The target is an activator of Hsp90 ATPase homolog 1-like protein from Alphaproteobacteria: MTELPKNYEEIIQVSASQEACFQAVATQMDKWWTRSTEGGLNGVGDKVTARFPPDYGFWTFEATSFERPNCIKMICTDAHHKVEGQPKEIDQEWLGTKIIWEFKTIGGKTEIKMTHEGLTPMLNCWEICLDGWNHFFKNSLKSFLCGEEPSPHVSI

The starting design is an 86-residue helical minibinder: NIELEAYYYLIRAARYGEPSSESFRKIEENFKDYLNEKVYYRILYIMYLLSEESGETETSREIREKLIEILERKKEELEEEIEEEQ

Computed backbone of the complex, before any changes:
Amino acid sequence: MTELPKNYEEIIQVSASQEACFQAVATQMDKWWTRSTEGGLNGVGDKVTARFPPDYGFWTFEATSFERPNCIKMICTDAHHKVEGQPKEIDQEWLGTKIIWEFKTIGGKTEIKMTHEGLTPMLNCWEICLDGWNHFFKNSLKSFLCGEEPSPHVSI
Amino acid sequence: NIELEAYYYLIRAARYGEPSSESFRKIEENFKDYLNEKVYYRILYIMYLLSEESGETETSREIREKLIEILERKKEELEEEIEEEQ
């Protein structure tokens, strides 16, 4: 009867092309996720680091699958997360987790599904990260792809 | 830090194609006794996901059973706490 907790998984739909959506994740995280993005993904083995200055931390991901324009899989290979008022145990909770991006054209629109495998309610950082992905994935990325003002993290 | 070493081992093992059964055995033998239960649970969860991706069904089942055992024990502890407070 006990079931494993479910991974964070959300879907958005946008009118941008599947290629544009793929590119937004692959090389344009600085536009919708954080201005302090270093690197980008152009193939398996490529790395990107999302930083949240001044002191909220960063995550580094390595592409383990890169199937343009359909799918990106990336594993977190370095993780540092610090939030005042949260336990220090959140620091590396993303380490080893995987983010799967799937892009599919349905009815003239692009459906983007993001699954963060290992991000579950059992993590200490669950509530903060849930709010973060709901903001950055569901709102900021969607706005970016719709030609509206995105809301990436900016320094101070 | 033993937690970090466990994570980096798993990332390397997956990258270089080590069977999940071998990774699971090494974690149980070399790391489990040095990890608190929350950290152990997270590492098990990552191994479970890796075993599912590689199609190693028997290893996946074994890890899932350990994950469920931990969750059920935690549920029982919480239920006991609630009854004692009433």

The site combines strands and loops of the target. The binder's helix 1 lies against target Glu62, Thr77, Gln92, Leu95 and Gly96. Helix 3 runs across the target from Glu93 and Lys98 to the stretch between Glu117 and Leu123, and also meets its N-terminal loop. Helix 4 rests on that same loop, at target Thr2, Glu3 and Leu4. All the structures and binding effects described here come from computation, not from experiment.

The binder with I11V is predicted to be a weaker hit than the starting design. Ile11, on helix 1, touches target Thr77 and Gly96, while valine, one carbon shorter, reaches only Thr77. Binder Arg15 also ends up near the like-charged target Lys47. The lost reach probably matters, so isoleucine stays.

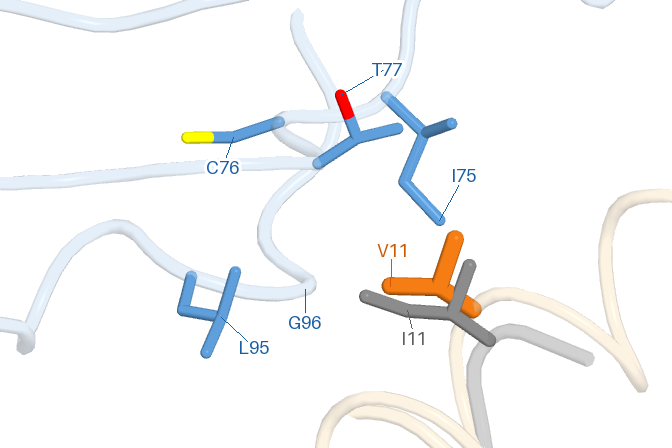
I11V beside target Thr77 and Gly96, with the old side chain in gray, the new one in orange and target residues in blue. Throughout, dashed lines are the polar contacts of just the one model drawn; only those that persist from model to model count as bonds in the text.

Let's talk about L4K with Y45F. The pair is predicted to help binding. On helix 1, Lys4 keeps leucine's contact with target Gln92 and adds a salt bridge to Asp78. On helix 3, Tyr45 hydrogen-bonds to target Asn7 and the Pro5 backbone; phenylalanine gives up those bonds but nestles against Pro5, Gly118 and Thr120. Either the charge pair or the ring's fit could be responsible, and both mutations are carried forward.

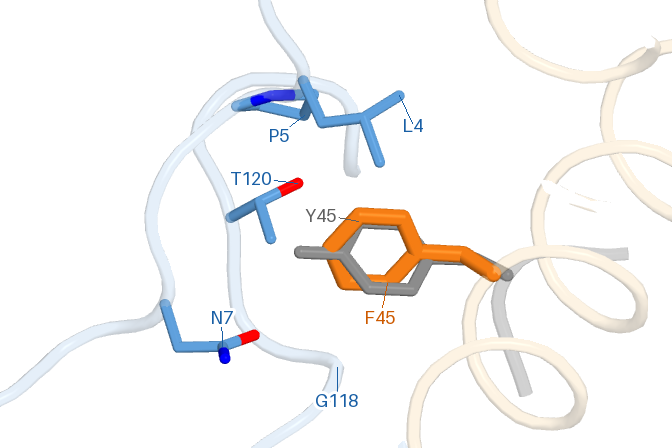
Y45F among target Pro5, Asn7, Gly118 and Thr120.

Under the variant with L10F and R64I, interaction with the target is expected to be strongly disfavoured. Leu10, on helix 1, has no stable contact with the target, while Arg64, on helix 4, lies against target Leu4. The variant cannot be placed reliably on the target, so there are no new contacts to interpret and neither mutation can be singled out.

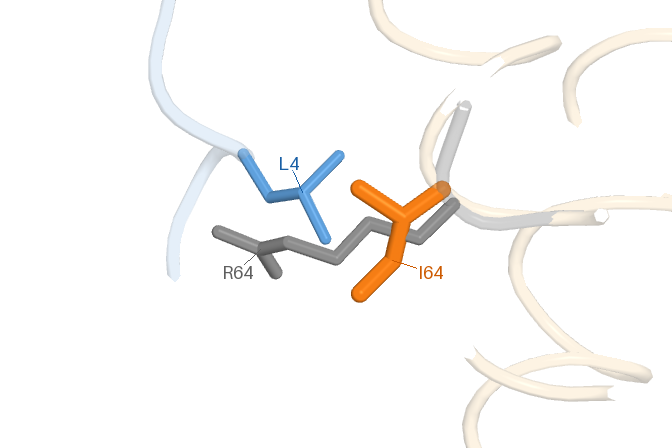
R64I near target Leu4.

The binder with K4A and E53D is a weaker predicted hit than the best design so far. Ala4 loses the salt bridge to target Asp78 and only grazes Gln92. On helix 3, Glu53 pairs with target Lys73 and Lys98, whereas the shorter aspartate keeps only Lys98 and sits near the negative Glu117. New polar contacts from binder Tyr8, Lys38 and Arg42 apparently fail to make up the difference.

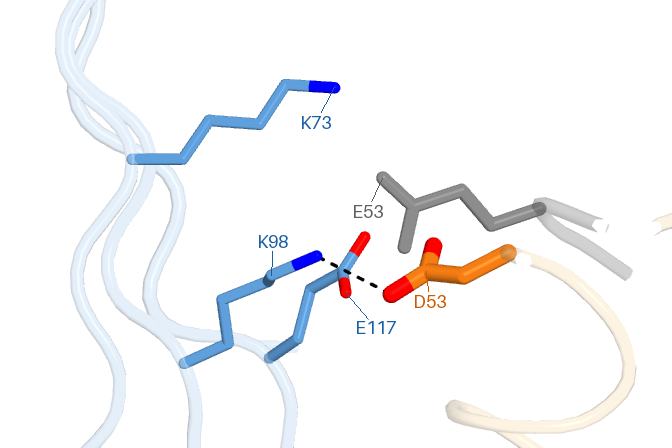
E53D with target Lys73, Lys98 and Glu117.

Let's talk about I11A with R64T. In the model, this combination hurts binding badly. It removes most of the side chain that covers target Ile75, Thr77 and Gly96, and shortens the one lying on target Leu4. No dependable binding arrangement emerges. Both far worse variants so far replace Arg64, which casts suspicion on that change, but trimming Ile11 already carries a cost by itself.

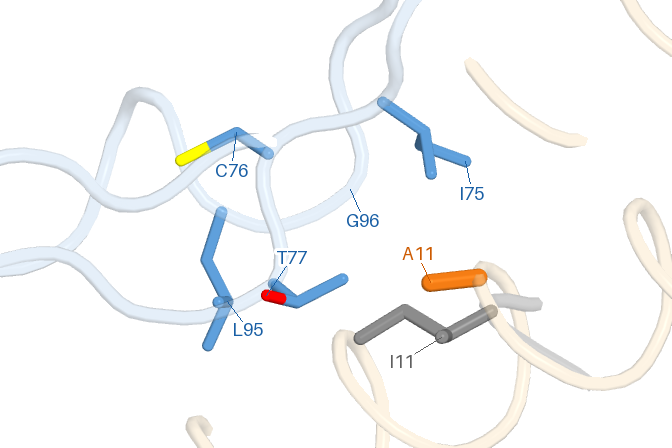
I11A facing target Ile75, Thr77 and Gly96.

Under the L71P variant, the modelled interaction is disfavoured. Leu71, on helix 4, touches target Thr2, Leu4 and Met122. Proline holds none of these, and binder Ile68 slips off target Leu4 too. Proline lacks the backbone NH that a helix uses for hydrogen bonding, so local distortion may compound the loss of hydrophobic surface.

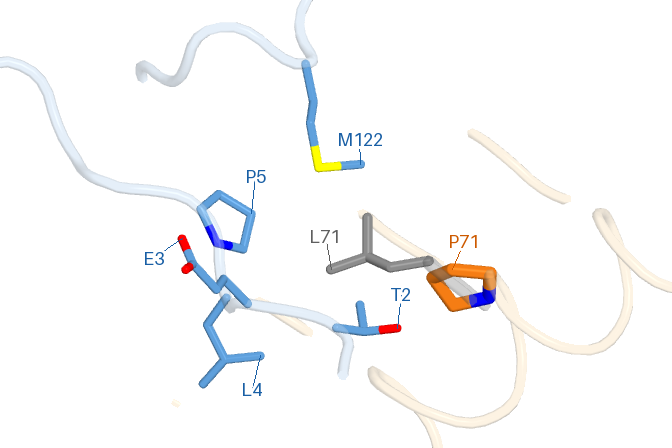
L71P near target Thr2, Leu4 and Met122.

The binder with F45M is predicted to be a much weaker hit than the best design so far. Methionine loses the ring's contacts with target Pro5, Gly118 and Thr120 and merely brushes target Leu4. Hydrophobicity alone seems insufficient here: a flat, rigid ring probably fills this spot in a way a flexible chain cannot.

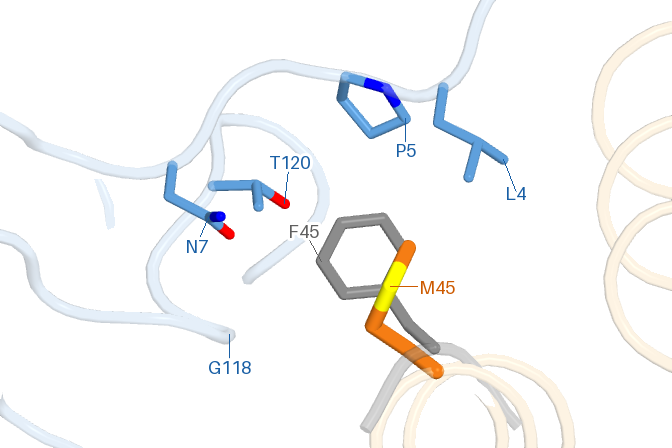
F45M among target Leu4, Pro5, Gly118 and Thr120.

Let's talk about E3Y. It is computed to hurt binding. Neither glutamate nor tyrosine at this position near the start of helix 1 makes a lasting contact with the target, so the contacts do not explain the result.

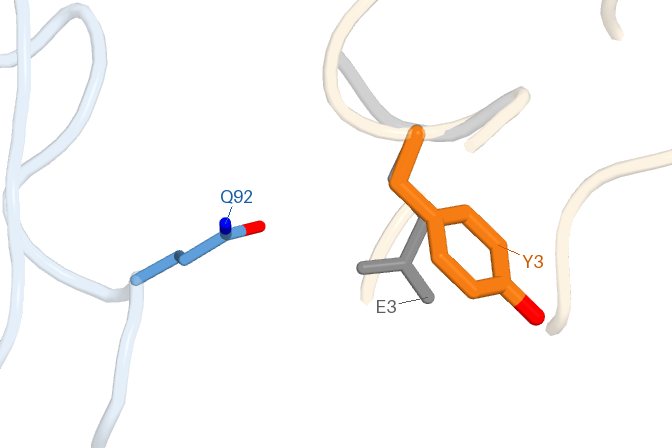
E3Y, shown with target Gln92.

Under the variant with Y41I and E72H, the predicted interaction is disfavoured. Ile41, on helix 3, still meets target Met122 as tyrosine does. On helix 4, histidine loses Glu72's hydrogen bond to target Thr2 and hardly reaches that residue. Binder Ile68 also loses target Thr2 and Leu4, and Leu71 loses Met122. Helix 4 appears to loosen, though either mutation could be the cause.

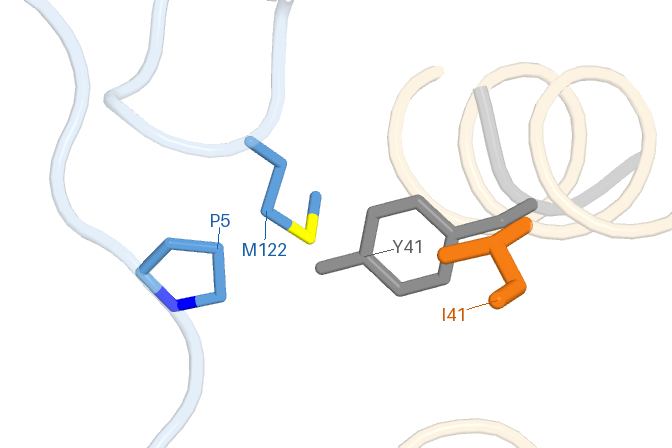
Y41I next to target Pro5 and Met122.

The binder with R42K and L49A, both on helix 3, is expected to be a weaker hit than the best design so far. Arg42 rests on target Glu93 and Leu123; lysine keeps Leu123 and hydrogen-bonds to the backbone of Gln92, Glu93 and Leu95. Ala49 still touches target Glu117, with less side chain to offer. Elsewhere, binder Lys4 loses its salt bridge and Phe45 trades target Gly118 for Asn7. Extra hydrogen bonds do not guarantee a better design.

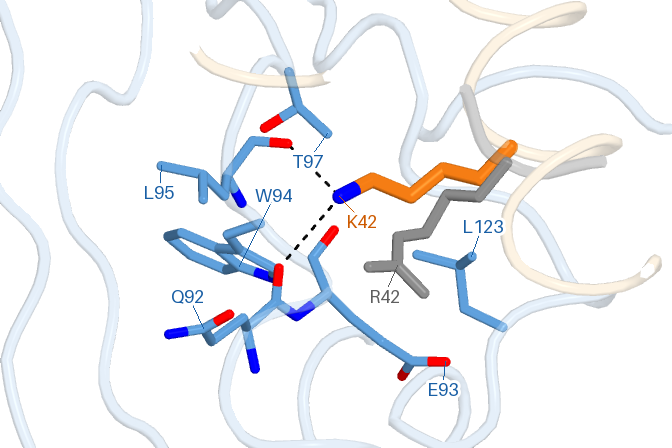
R42K beside target Gln92, Glu93, Leu95 and Leu123.

Let's talk about L49H. It is predicted to help binding. Histidine keeps leucine's contact with target Glu117 and adds a hydrogen bond to Asn7, which binder Phe45 now touches as well. A ring that can hydrogen-bond plausibly suits these polar neighbours better than a purely greasy side chain. His49 joins the best design so far.

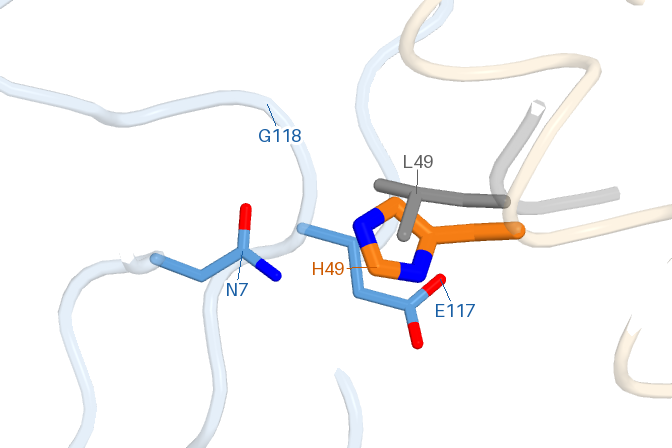
L49H with target Asn7 and Glu117.

Under the variant with Y48L and E72Y, interaction is disfavoured in the model. Tyr48, on helix 3, lies against target Leu4, which leucine scarcely reaches. Tyr72 gives up glutamate's hydrogen bond to target Thr2 and makes only glancing contact. Binder Ile68 loses Thr2 as well, and Phe45 loses Asn7. Both mutations thin the contact with the target's N-terminal loop, so either may contribute.

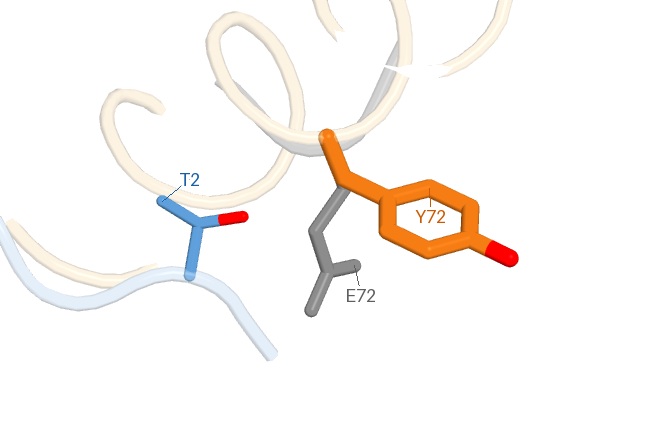
E72Y near target Thr2.

The binder with I11D and L50E is a weaker predicted hit than the best design so far. On helix 3, Glu50 turns a marginal contact with target Lys98 into a salt bridge. Asp11, however, gives up isoleucine's contact with target Thr77 and puts a negative charge near Glu62. That repulsion may outweigh the new pairing, although the two effects are not separated.

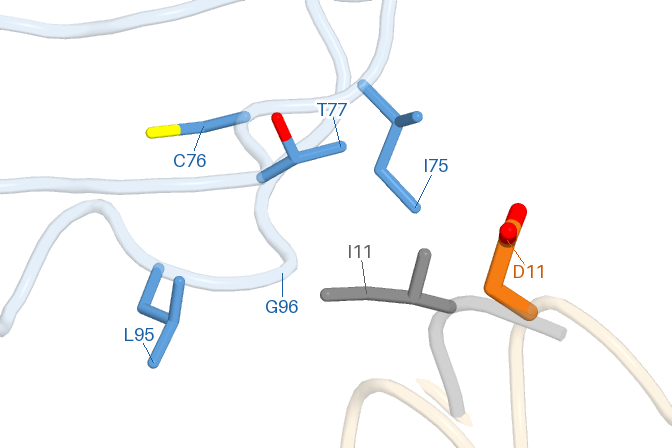
I11D facing target Ile75, Thr77 and Gly96.

Let's talk about Y7F with A14E, both on helix 1. Together they are computed to help binding. Phe7 leans on target Leu95 just as tyrosine does. Ala14 only skims target Thr64 and Ile75, whereas glutamate reaches Lys98 and forms a salt bridge. Binder Arg42 also gains a hydrogen bond to the target Gln92 backbone. The salt bridge is a tempting explanation, but neither mutation is tested alone. Both are kept.

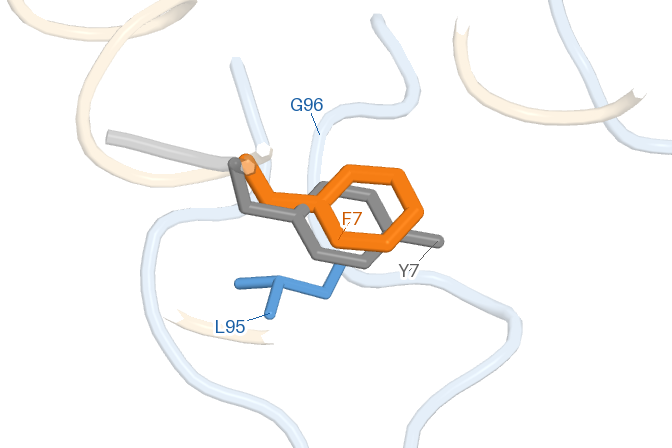
Y7F beside target Leu95 and Gly96.

Under the variant with F7K and R42N, the predicted interaction is essentially unaffected. Lys7 stays against target Leu95 and hydrogen-bonds to the Gln92 backbone, while Asn42 loses arginine's bond to that backbone and its contact with Glu93, keeping Leu123. Binder Lys4 and Ile11 also pick up Leu95, and Glu14 bonds to target Thr64. Gains and losses seem to balance, and the pair is not adopted.

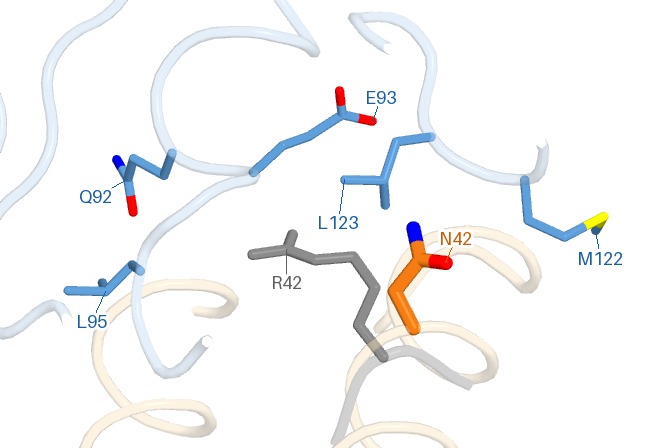
R42N near target Gln92, Glu93 and Leu123.

The binder with F7K alone is modelled as a weaker hit than the best design so far. Lys7 again touches target Leu95 and bonds to the Gln92 backbone. Arg42 loses its own bond there and forms a salt bridge with target Glu93. Since Lys7 is tolerated alongside Asn42, one reading is that two long, positive side chains compete for the same patch of backbone.

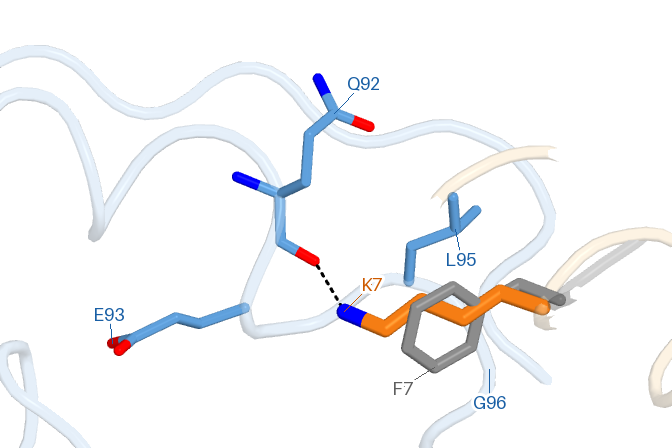
F7K with target Gln92, Glu93 and Leu95.

Let's talk about Y41F with L50F. The pair leaves predicted binding about the same. Phe41 keeps target Met122 and adds Pro5, while Phe50 settles against target Ile75 and Lys98, where leucine makes only a marginal contact. The added contacts bring no clear benefit, and neither mutation is carried forward.

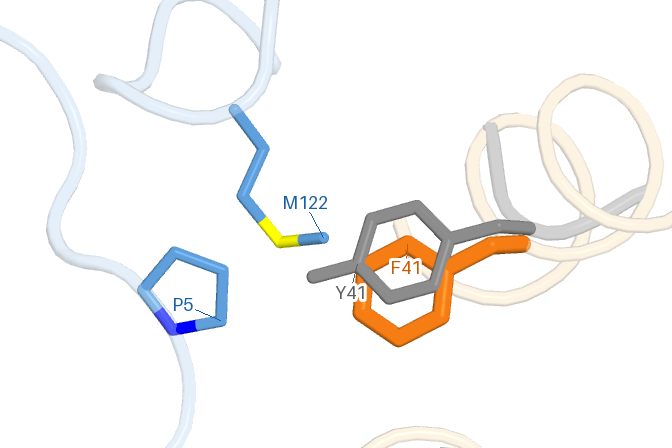
Y41F next to target Pro5 and Met122.

Under the I46L variant, interaction is expected to be largely unaffected. Ile46, on helix 3, sits against target Gly96, and leucine does the same while also touching Thr97. These equally sized hydrophobic side chains seem interchangeable here, so isoleucine stays.

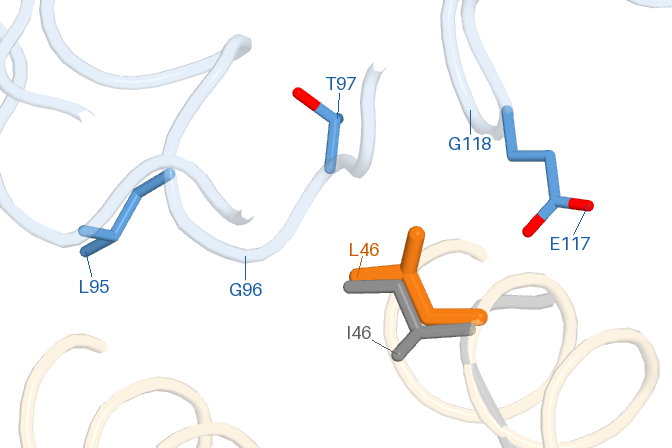
I46L beside target Gly96 and Thr97.

The best design overall carries L4K, Y7F, A14E, Y45F and L49H. It is predicted to bind far better than the starting design, and its interface is modelled with confidence: NIEKEAFYYLIRAERYGEPSSESFRKIEENFKDYLNEKVYYRILFIMYHLSEESGETETSREIREKLIEILERKKEELEEEIEEEQ

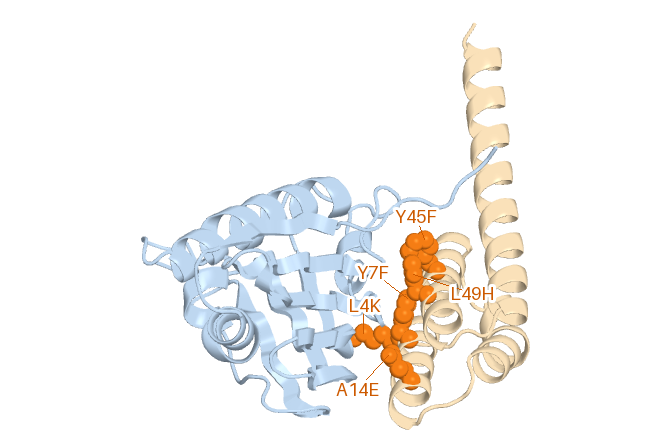
The final complex, with the target in pale blue, the binder in pale orange and the side chains that differ from the start as orange spheres.

For this target, the predictions favour a well-covered N-terminal loop. On helix 3, that means an aromatic ring at binder position 45, against target Pro5, Gly118 and Thr120, and histidine at 49, hydrogen-bonding to target Asn7. Binder Tyr48, Arg64, Leu67, Ile68 and Leu71 surround target Leu4, with Glu72 at Thr2. These are best left in place, though among them only Leu71 is tested alone, and Leu67 and Ile68 are never varied.

On the other side of the site, the predictions favour isoleucine at binder position 11, over target Ile75 and Thr77, and a ring at 7, against Leu95, with Arg42 by the Gln92 backbone. Position 46 accepts isoleucine or leucine. Long charged side chains complement the target's charges: binder Glu14 and Glu53 meet Lys98, Glu53 also reaches Lys73, and Arg15 meets Glu62. Binder Lys4 touches target Gln92, although its salt bridge to Asp78 is absent from the final model.

The predictions argue against methionine at binder position 45, proline at 71, a smaller side chain at 11, tyrosine at 3 and lysine at 7 while Arg42 is present. Less certainly, because the mutations come in pairs, they also argue against replacing Arg64 or Glu72, or placing an acid near target Glu62 or Glu117.